# Nanobody design against a Brevundimonas VapC toxin

The target is a type II toxin-antitoxin system VapC family toxin from Brevundimonas.

Target sequence: MVNAYLDASVLYSVLIADTHSERVGAWLVDGPTVTFSLWTLTETSSALSHAQRTGRITAGERRGAEIEMDRLLDPTRPDAVIGPEDFLEARRLLERHTTLRAPDALHLAIAEREGWALATLDRGLAAAAEQQGVTLALP

Starting nanobody, numbered sequentially along the chain: EVQLVESGGGLVQTGDSLRLSCAASGSISGALAVAWFRQAPGKQRELVARVFLSGSLDYADFAKVRFTISRDTAKQTVYLQMSSLRPEDTAVYYCAVVLLLELYWGQGTQVTVSS

Backbone model:
């Protein structure tokens, strides 16, 4: 089973029930080995702020999601370490894939460096990943 | 972190009913999916039924008419009601729960259906 690196779109759907939560839940029942980075957590917190500001979730729902996300900071659960070379590669990816956003380029750089499959619900990121030869974990 | 314990299995006759229970050691209210799987001797483990956080249900074709998955959120327990049991339903039945990013399994309970 290939390690799958997940981005914020997937983590958000784990924490907040949305139209993608069933697809993500079905995938996780198949028992993939998953990983993430501190960038995944940071970007997810930003998405939660946006959802709260726009009324998609309440302050209580936001707090609950943050508490659950803090459980991923367990030191016995390894996460991807981000290095300076990931930022440099992200810039190259942005040149090659002009519609790719900077947060997504960093996710792609990490998955590419490690040879991990990428789990994302973002169609633009998925398309860039395929062009880079990075396997998509969510079918 | 969560322990799952199945019970309710046993030896029964063709046509009988059984109710399997899966008790969780902690809250499973936020689980993205709760599922029952089974594995017969010499076969791959296969999905029987699952319920998603949304309340959506998904049953294997062999289970659609005869089996019902349900949950009791107050007791942190998942059930599989099986009726009209057949010898081909003989298997170890496993409870599975997706919490956060982890898949948790119970140890399984044996169901044996004699002809």
């Amino acid at each position: 089973m290939v390690n799958a690196y997940l981005d914020a779109s997937v983590l958000y759907s784990v924490l907040i029930a949305d139209t993608h939560s069933e697809r993500v839940g079905a995938w996780l029942v198949d028992g993939p080995t998953v990983t993430f980075s501190l960038w995944t957590l940071t970007e997810t917190s930003s998405a939660l702020s946006h959802a709260q500001r726009t009324g998609r979730i309440t302050a209580g729902e936001r707090r609950g999601a943050e508490i659950e996300m803090d459980r991923l900071l367990d030191p016995t659960r390894p996460d991807a370490v981000i290095g300076p070379e990931d930022f440099l590669e992200a810039r190259r990816l942005l040149e090659r894939h002009t519609t790719l956003r900077a947060p997504d380029a960093l996710h792609l750089a990490i998955a590419e460096r490690e040879g991990w499959a990428l789990a994302t619900l973002d169609r633009g990121l998925a398309a860039a990943a395929e062009q880079q030869g990075v396997t998509l974990a969510l079918p | 972190e969560v322990q799952l314990v199945e019970s309710g299995g046993g030896l029964v006759q063709t046509g009988d009913s059984l109710r399997l229970s899966c008790a969780a050691s902690g809250s499973i209210s936020g689980a993205l999916a709760v599922a029952w799987f089974r594995q017969a001797p010499g076969k791959q483990r296969e999905l029987v039924a699952r319920v998603f956080l949304s309340g959506s249900l998904d049953y294997a074709d062999f289970a659609k008419v005869r089996f019902t998955i349900s949950r009791d959120t107050a007791k942190q327990t998942v059930y599989l009601q099986m009726s009209s049991l057949r010898p081909e339903d003989t298997a170890v039945y496993y409870c599975a729960v997706v919490l956060l990013l982890e898949l948790y399994w119970g140890q399984g309970t044996q169901v044996t259906v004699s002809s």

Every structure and binding outcome described here is computed, not measured.

## CDR3 and the target's hydrophobic surface

The first variant is Ser56Asp + Leu101Pro. In the starting binder, Ser56 in CDR2 hydrogen-bonds to target Glu22, while Leu101 in CDR3 nestles among target Leu6, Val14, Val34, Phe36 and Leu72. For predicted binding, the pair is very harmful. No reliable bound arrangement emerges. Proline may distort CDR3 and aspartate may repel Glu22, but their effects cannot be separated.

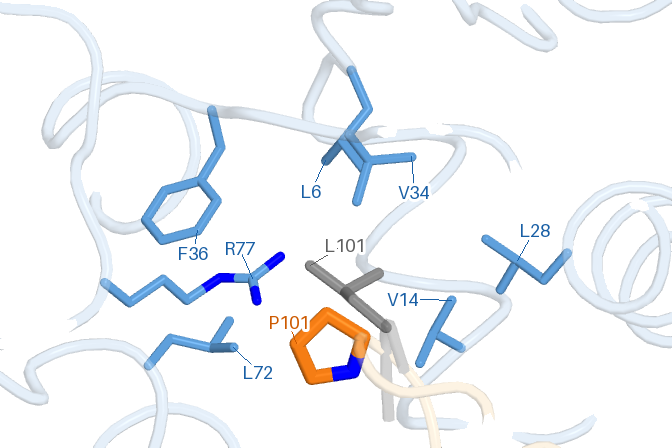
Leu101Pro overlaid on the earlier pose near target Leu6, Phe36 and Leu72, with the old side chain gray, the new one orange and target residues blue. Here and below, any dashes link polar atoms that lie close in one sampled model; the discussion ignores those that don't recur across predictions.

Leu53Val + Val98Pro + Leu103Gly comes next. Leu53 in CDR2 grazes target Ala17; in CDR3, Val98 rests on target Leu28 and Val29, and Leu103 on Val29. The result is predicted to bind far more loosely than the working design, still the starting sequence. Its placement is uncertain, plausibly because proline and glycine disturb the loop and strip hydrophobic cover from Val29.

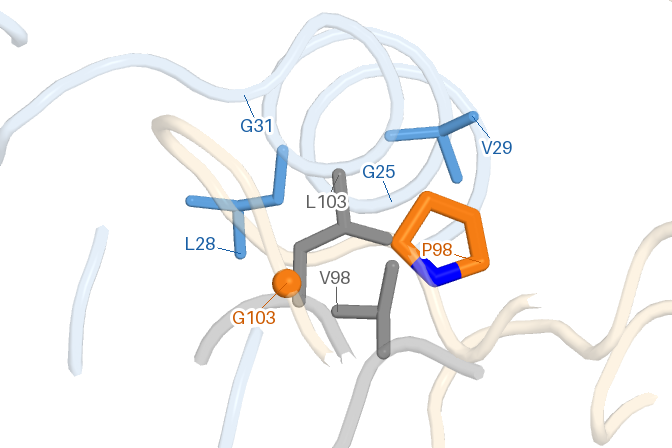
Val98Pro + Leu103Gly overlaid on the earlier pose, beside target Leu28 and Val29.

Leu53Ile + Leu101His alters the leucine near target Ala17 and the one in the hydrophobic patch around target Phe36. Compared with the working design, the computed outcome is a large loss. The complex cannot be modelled reliably, though polar histidine seems a poor match for that patch.

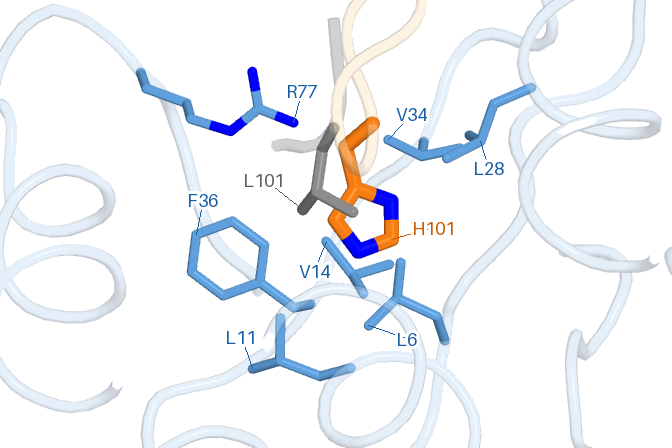
Leu101His overlaid on the earlier pose, among target Leu6, Val14, Val34 and Phe36.

## CDR1 and CDR2 around target Val14 and Glu22

Leu53Arg + Ser56Asn replaces the light contact with target Ala17 and a hydrogen-bond partner of target Glu22. Swap these in and the nanobody ends up a stronger predicted binder, becoming the working design. Arg53 hydrogen-bonds to the backbone of target Ser13 and Val14, while Asn56 keeps the Glu22 bond and also lies against that residue. Arginine's reach and hydrogen-bond donors probably suit exposed backbone carbonyls, although either edit could supply the gain.

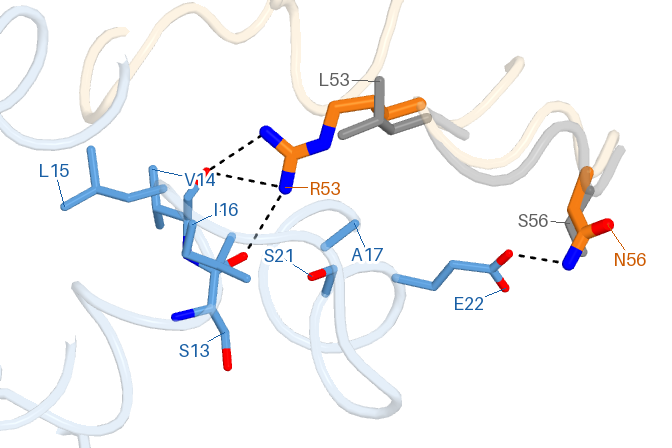
Leu53Arg + Ser56Asn with target Ser13, Val14, Ala17 and Glu22.

Leu32Val + Leu101Ile changes Leu32 in CDR1, which touches target Val14, Val24 and Gly25, and Leu101, now against target Leu6, Leu11, Val14, Phe36 and Leu72. For modelled binding, the pair is essentially inconsequential, and it is not kept. Val32 only skims target Val14, Ser21 and Gly25, while Ile101 occupies much the same patch, trading target Leu11 for Val34. Both sites appear to tolerate a similar aliphatic side chain.

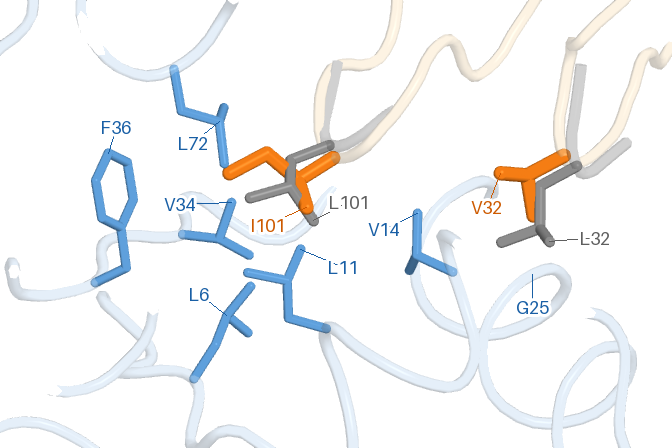
Leu32Val + Leu101Ile with target Val14, Gly25, Phe36 and Leu72.

Leu32Tyr + Leu103Phe puts aromatic rings where leucines meet target Val14, Val24 and Gly25, and target Val29, respectively. The resulting binder is expected to be much looser than the working design. It has no dependable modelled position. One possibility is that tyrosine is too bulky for the close approach to the target helix at Gly25.

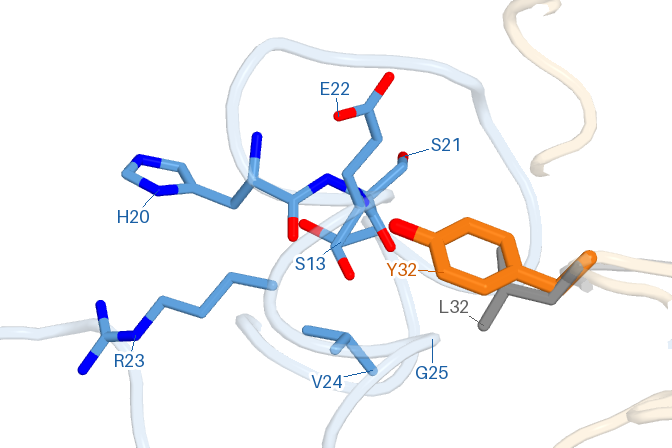
Leu32Tyr overlaid on the earlier pose, near target Ser21, Val24 and Gly25.

Phe52Thr + Arg53Gly edits CDR2, where Phe52 lies over target Glu22 and Ala26 and Arg53 bonds to the target backbone. Against the working design, the prediction is a heavy loss. Thr52 contacts and hydrogen-bonds to Glu22 but leaves Ala26, and Gly53 makes no lasting contact. Binder Arg50 picks up target Val29 and binder Leu100 picks up target Glu68, apparently too little to replace the ring and the backbone bonds.

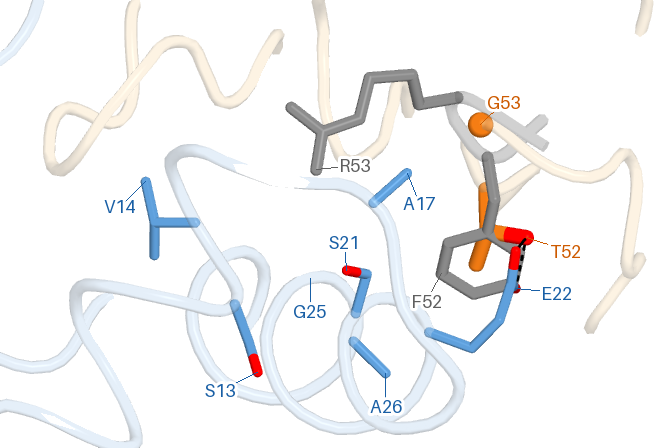
Phe52Thr + Arg53Gly with target Ser13, Val14, Glu22 and Ala26.

## The contacts at target Glu22 and Leu72

Ser54Asp + Leu100Val changes a CDR2 serine that hydrogen-bonds to target Glu22 and a CDR3 leucine that leans on target Leu72. With these swapped in, the binder ends up far weaker in the prediction. Asp54 puts a negative charge beside Glu22, likely causing repulsion. The shorter Val100 meets target Val14 and Glu68 instead of Leu72, which may add to the cost.

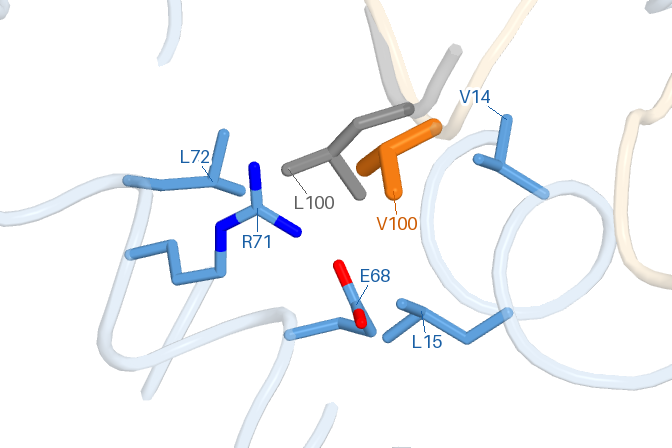
Leu100Val with target Val14, Glu68 and Leu72.

Asn56Ser + Leu100Gly restores serine where Asn56 touches and bonds to target Glu22, and removes the side chain on target Leu72. For predicted binding, this is harmful. Ser56 retains only the hydrogen bond, and Gly100 just brushes target Val14 and Leu28. Reduced packing at either site could explain the result.

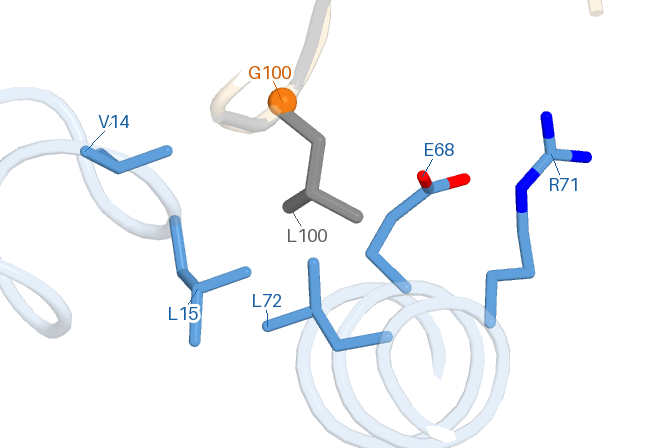
Leu100Gly with target Val14, Glu68 and Leu72.

## Along the target helix from Ser21 to Val29

In Val34Ser + Phe52Tyr + Leu57Thr, only Phe52 has steady target partners, Glu22 and Ala26; the binder's own Val34 in CDR1 and Leu57 in CDR2 have none. The computed outcome is a gain over the working design, and all three edits carry forward. Tyr52 keeps the same partners, while Ser34 and Thr57 stay off the interface. Elsewhere, binder Leu32, Ala33 and Arg50 gain contacts with target Ser21, Gly25 and Val29, respectively. The nanobody may sit more snugly on the helix, but no single edit can be credited.

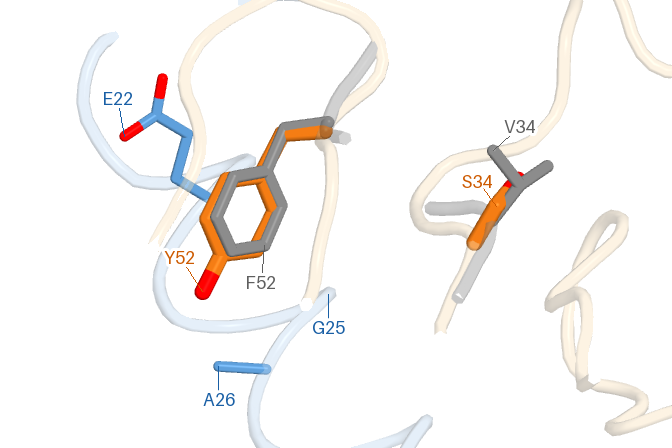
Val34Ser + Phe52Tyr with target Glu22, Gly25 and Ala26.

Leu32Thr + Tyr52Asn + Arg53Leu replaces the leucine against target Val14, Ser21, Val24 and Gly25, the ring over Glu22 and Ala26, and the arginine bonded to the Val14 backbone. This variant is modelled as a far looser binder than the working design. Thr32 makes only glancing contacts, Asn52 keeps Glu22 alone, and Leu53 rests on target Ala17. The unedited Ser54 and Asn56 also lose their hold on Glu22, suggesting that CDR2's hydrogen bonds depend on the residues around them.

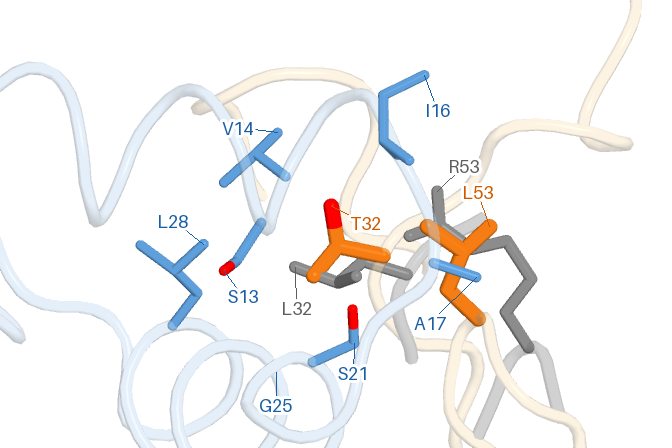
Leu32Thr + Arg53Leu with target Val14, Ala17, Ser21 and Gly25.

## Target Arg77 and the surrounding loop contacts

Leu32Ile + Glu102Asp reshapes that same CDR1 leucine and shortens Glu102 in CDR3, which lies against target Arg77 and forms a salt bridge with it. Swap these in and predicted binding ends up stronger, so this becomes the working design. Ile32 still touches target Val14, Ser21, Val24 and Gly25, and Asp102 keeps the salt bridge. These similar contacts do not explain the gain.

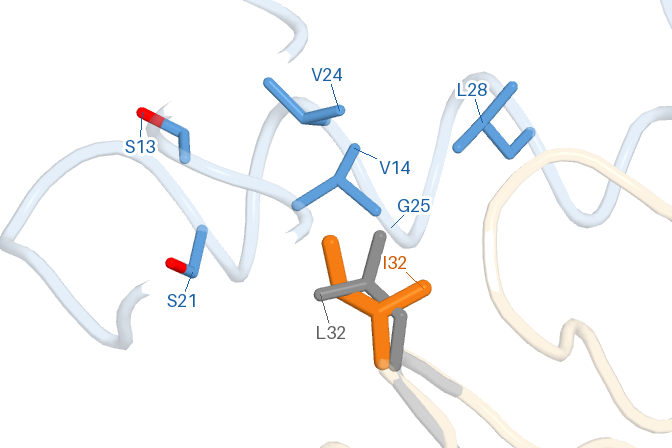
Leu32Ile with target Val14, Ser21, Val24 and Gly25.

Arg53Met + Asp102Glu edits the arginine, now hydrogen-bonded to target Ser21 and the Ser13 and Val14 backbone, along with the partner of target Arg77. For computed binding, the combination is harmful. Met53 only grazes target Val14 and Ala17, while Glu102 preserves the salt bridge. Methionine's inability to donate those hydrogen bonds is a likely cause, though the return to glutamate may contribute.

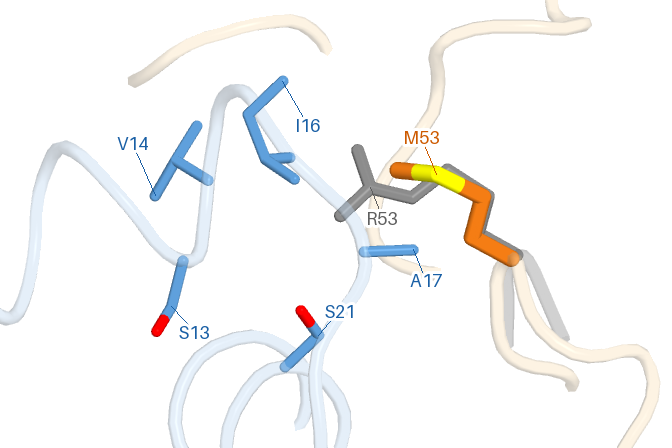
Arg53Met with target Ser13, Val14, Ala17 and Ser21.

Tyr52His + Leu101Tyr changes the ring over target Glu22 and Ala26 and the leucine in the patch around target Phe36. The resulting binder is predicted to be much looser than the working design. No trustworthy pose is found. Tyrosine may be too large and polar for the patch, consistent with only leucine and isoleucine faring well at position 101.

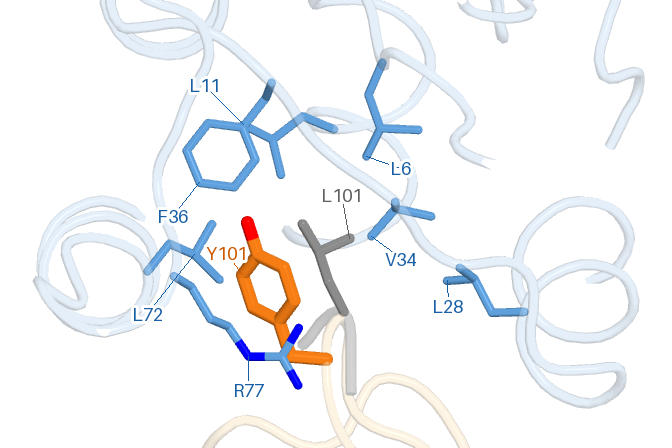
Leu101Tyr with target Leu6, Val34, Phe36 and Leu72.

Ser54Ile + Leu100Tyr + Asp102Ser replaces the partners of target Glu22, Leu72 and Arg77, respectively. Relative to the working design, the expected outcome is a large loss. Ile54 skims target Ala17 and Glu22, Tyr100 shifts to target Glu68, and Ser102 scarcely reaches Arg77. Binder Leu101 also loses target Val34. Giving up a hydrogen bond, a salt bridge and hydrophobic contact together probably accounts for the drop.

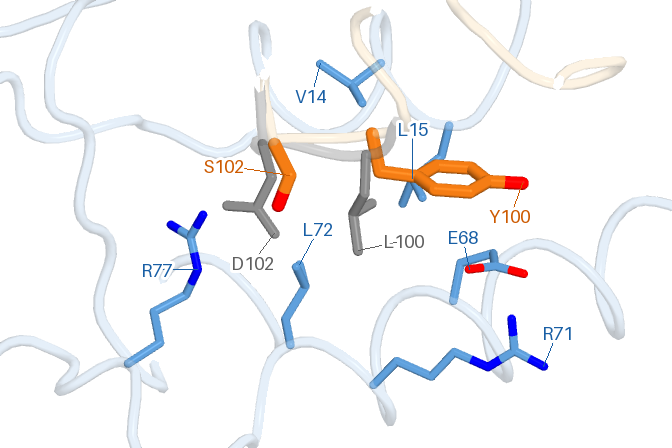
Leu100Tyr + Asp102Ser with target Glu68, Leu72 and Arg77.

## The whole interface

The best design carries Leu32Ile + Val34Ser + Phe52Tyr + Leu53Arg + Ser56Asn + Leu57Thr + Glu102Asp. It is predicted to bind far better than the start, with a confidently modelled interface.

Final sequence: EVQLVESGGGLVQTGDSLRLSCAASGSISGAIASAWFRQAPGKQRELVARVYRSGNTDYADFAKVRFTISRDTAKQTVYLQMSSLRPEDTAVYYCAVVLLLDLYWGQGTQVTVSS

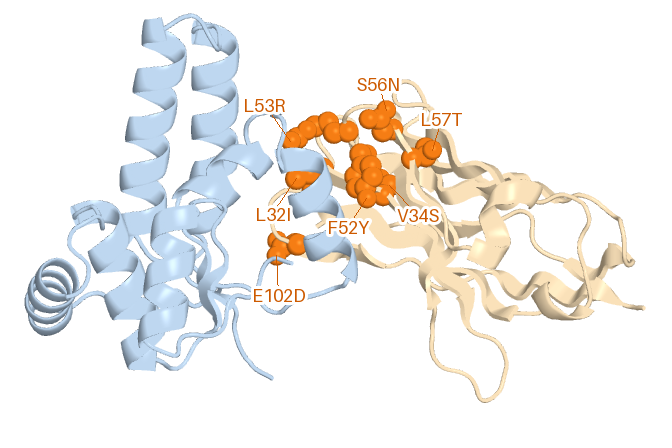
The final complex, with the target pale blue, the binder pale orange and side chains that differ from the start as orange spheres.

The predictions favor an aliphatic CDR3: leucine or isoleucine at 101 in the patch around target Phe36, Leu100 on target Leu72, and Val98 and Leu103 over target Val29. An acidic residue at 102 pairs with target Arg77. Along the target helix, they favor a medium aliphatic side chain at 32 and tyrosine or phenylalanine at 52. Arginine at 53 reaches the target backbone, and neutral hydrogen-bond donors at 54 and 56 hold target Glu22.

Because the edits came in groups, what to avoid is inferred from combinations. The predictions disfavor acidic side chains beside Glu22, proline or glycine at the CDR3 contacts, rings in place of the aliphatic residues at 32, 100, 101 and 103, and losing the hydrogen bonds of Arg53.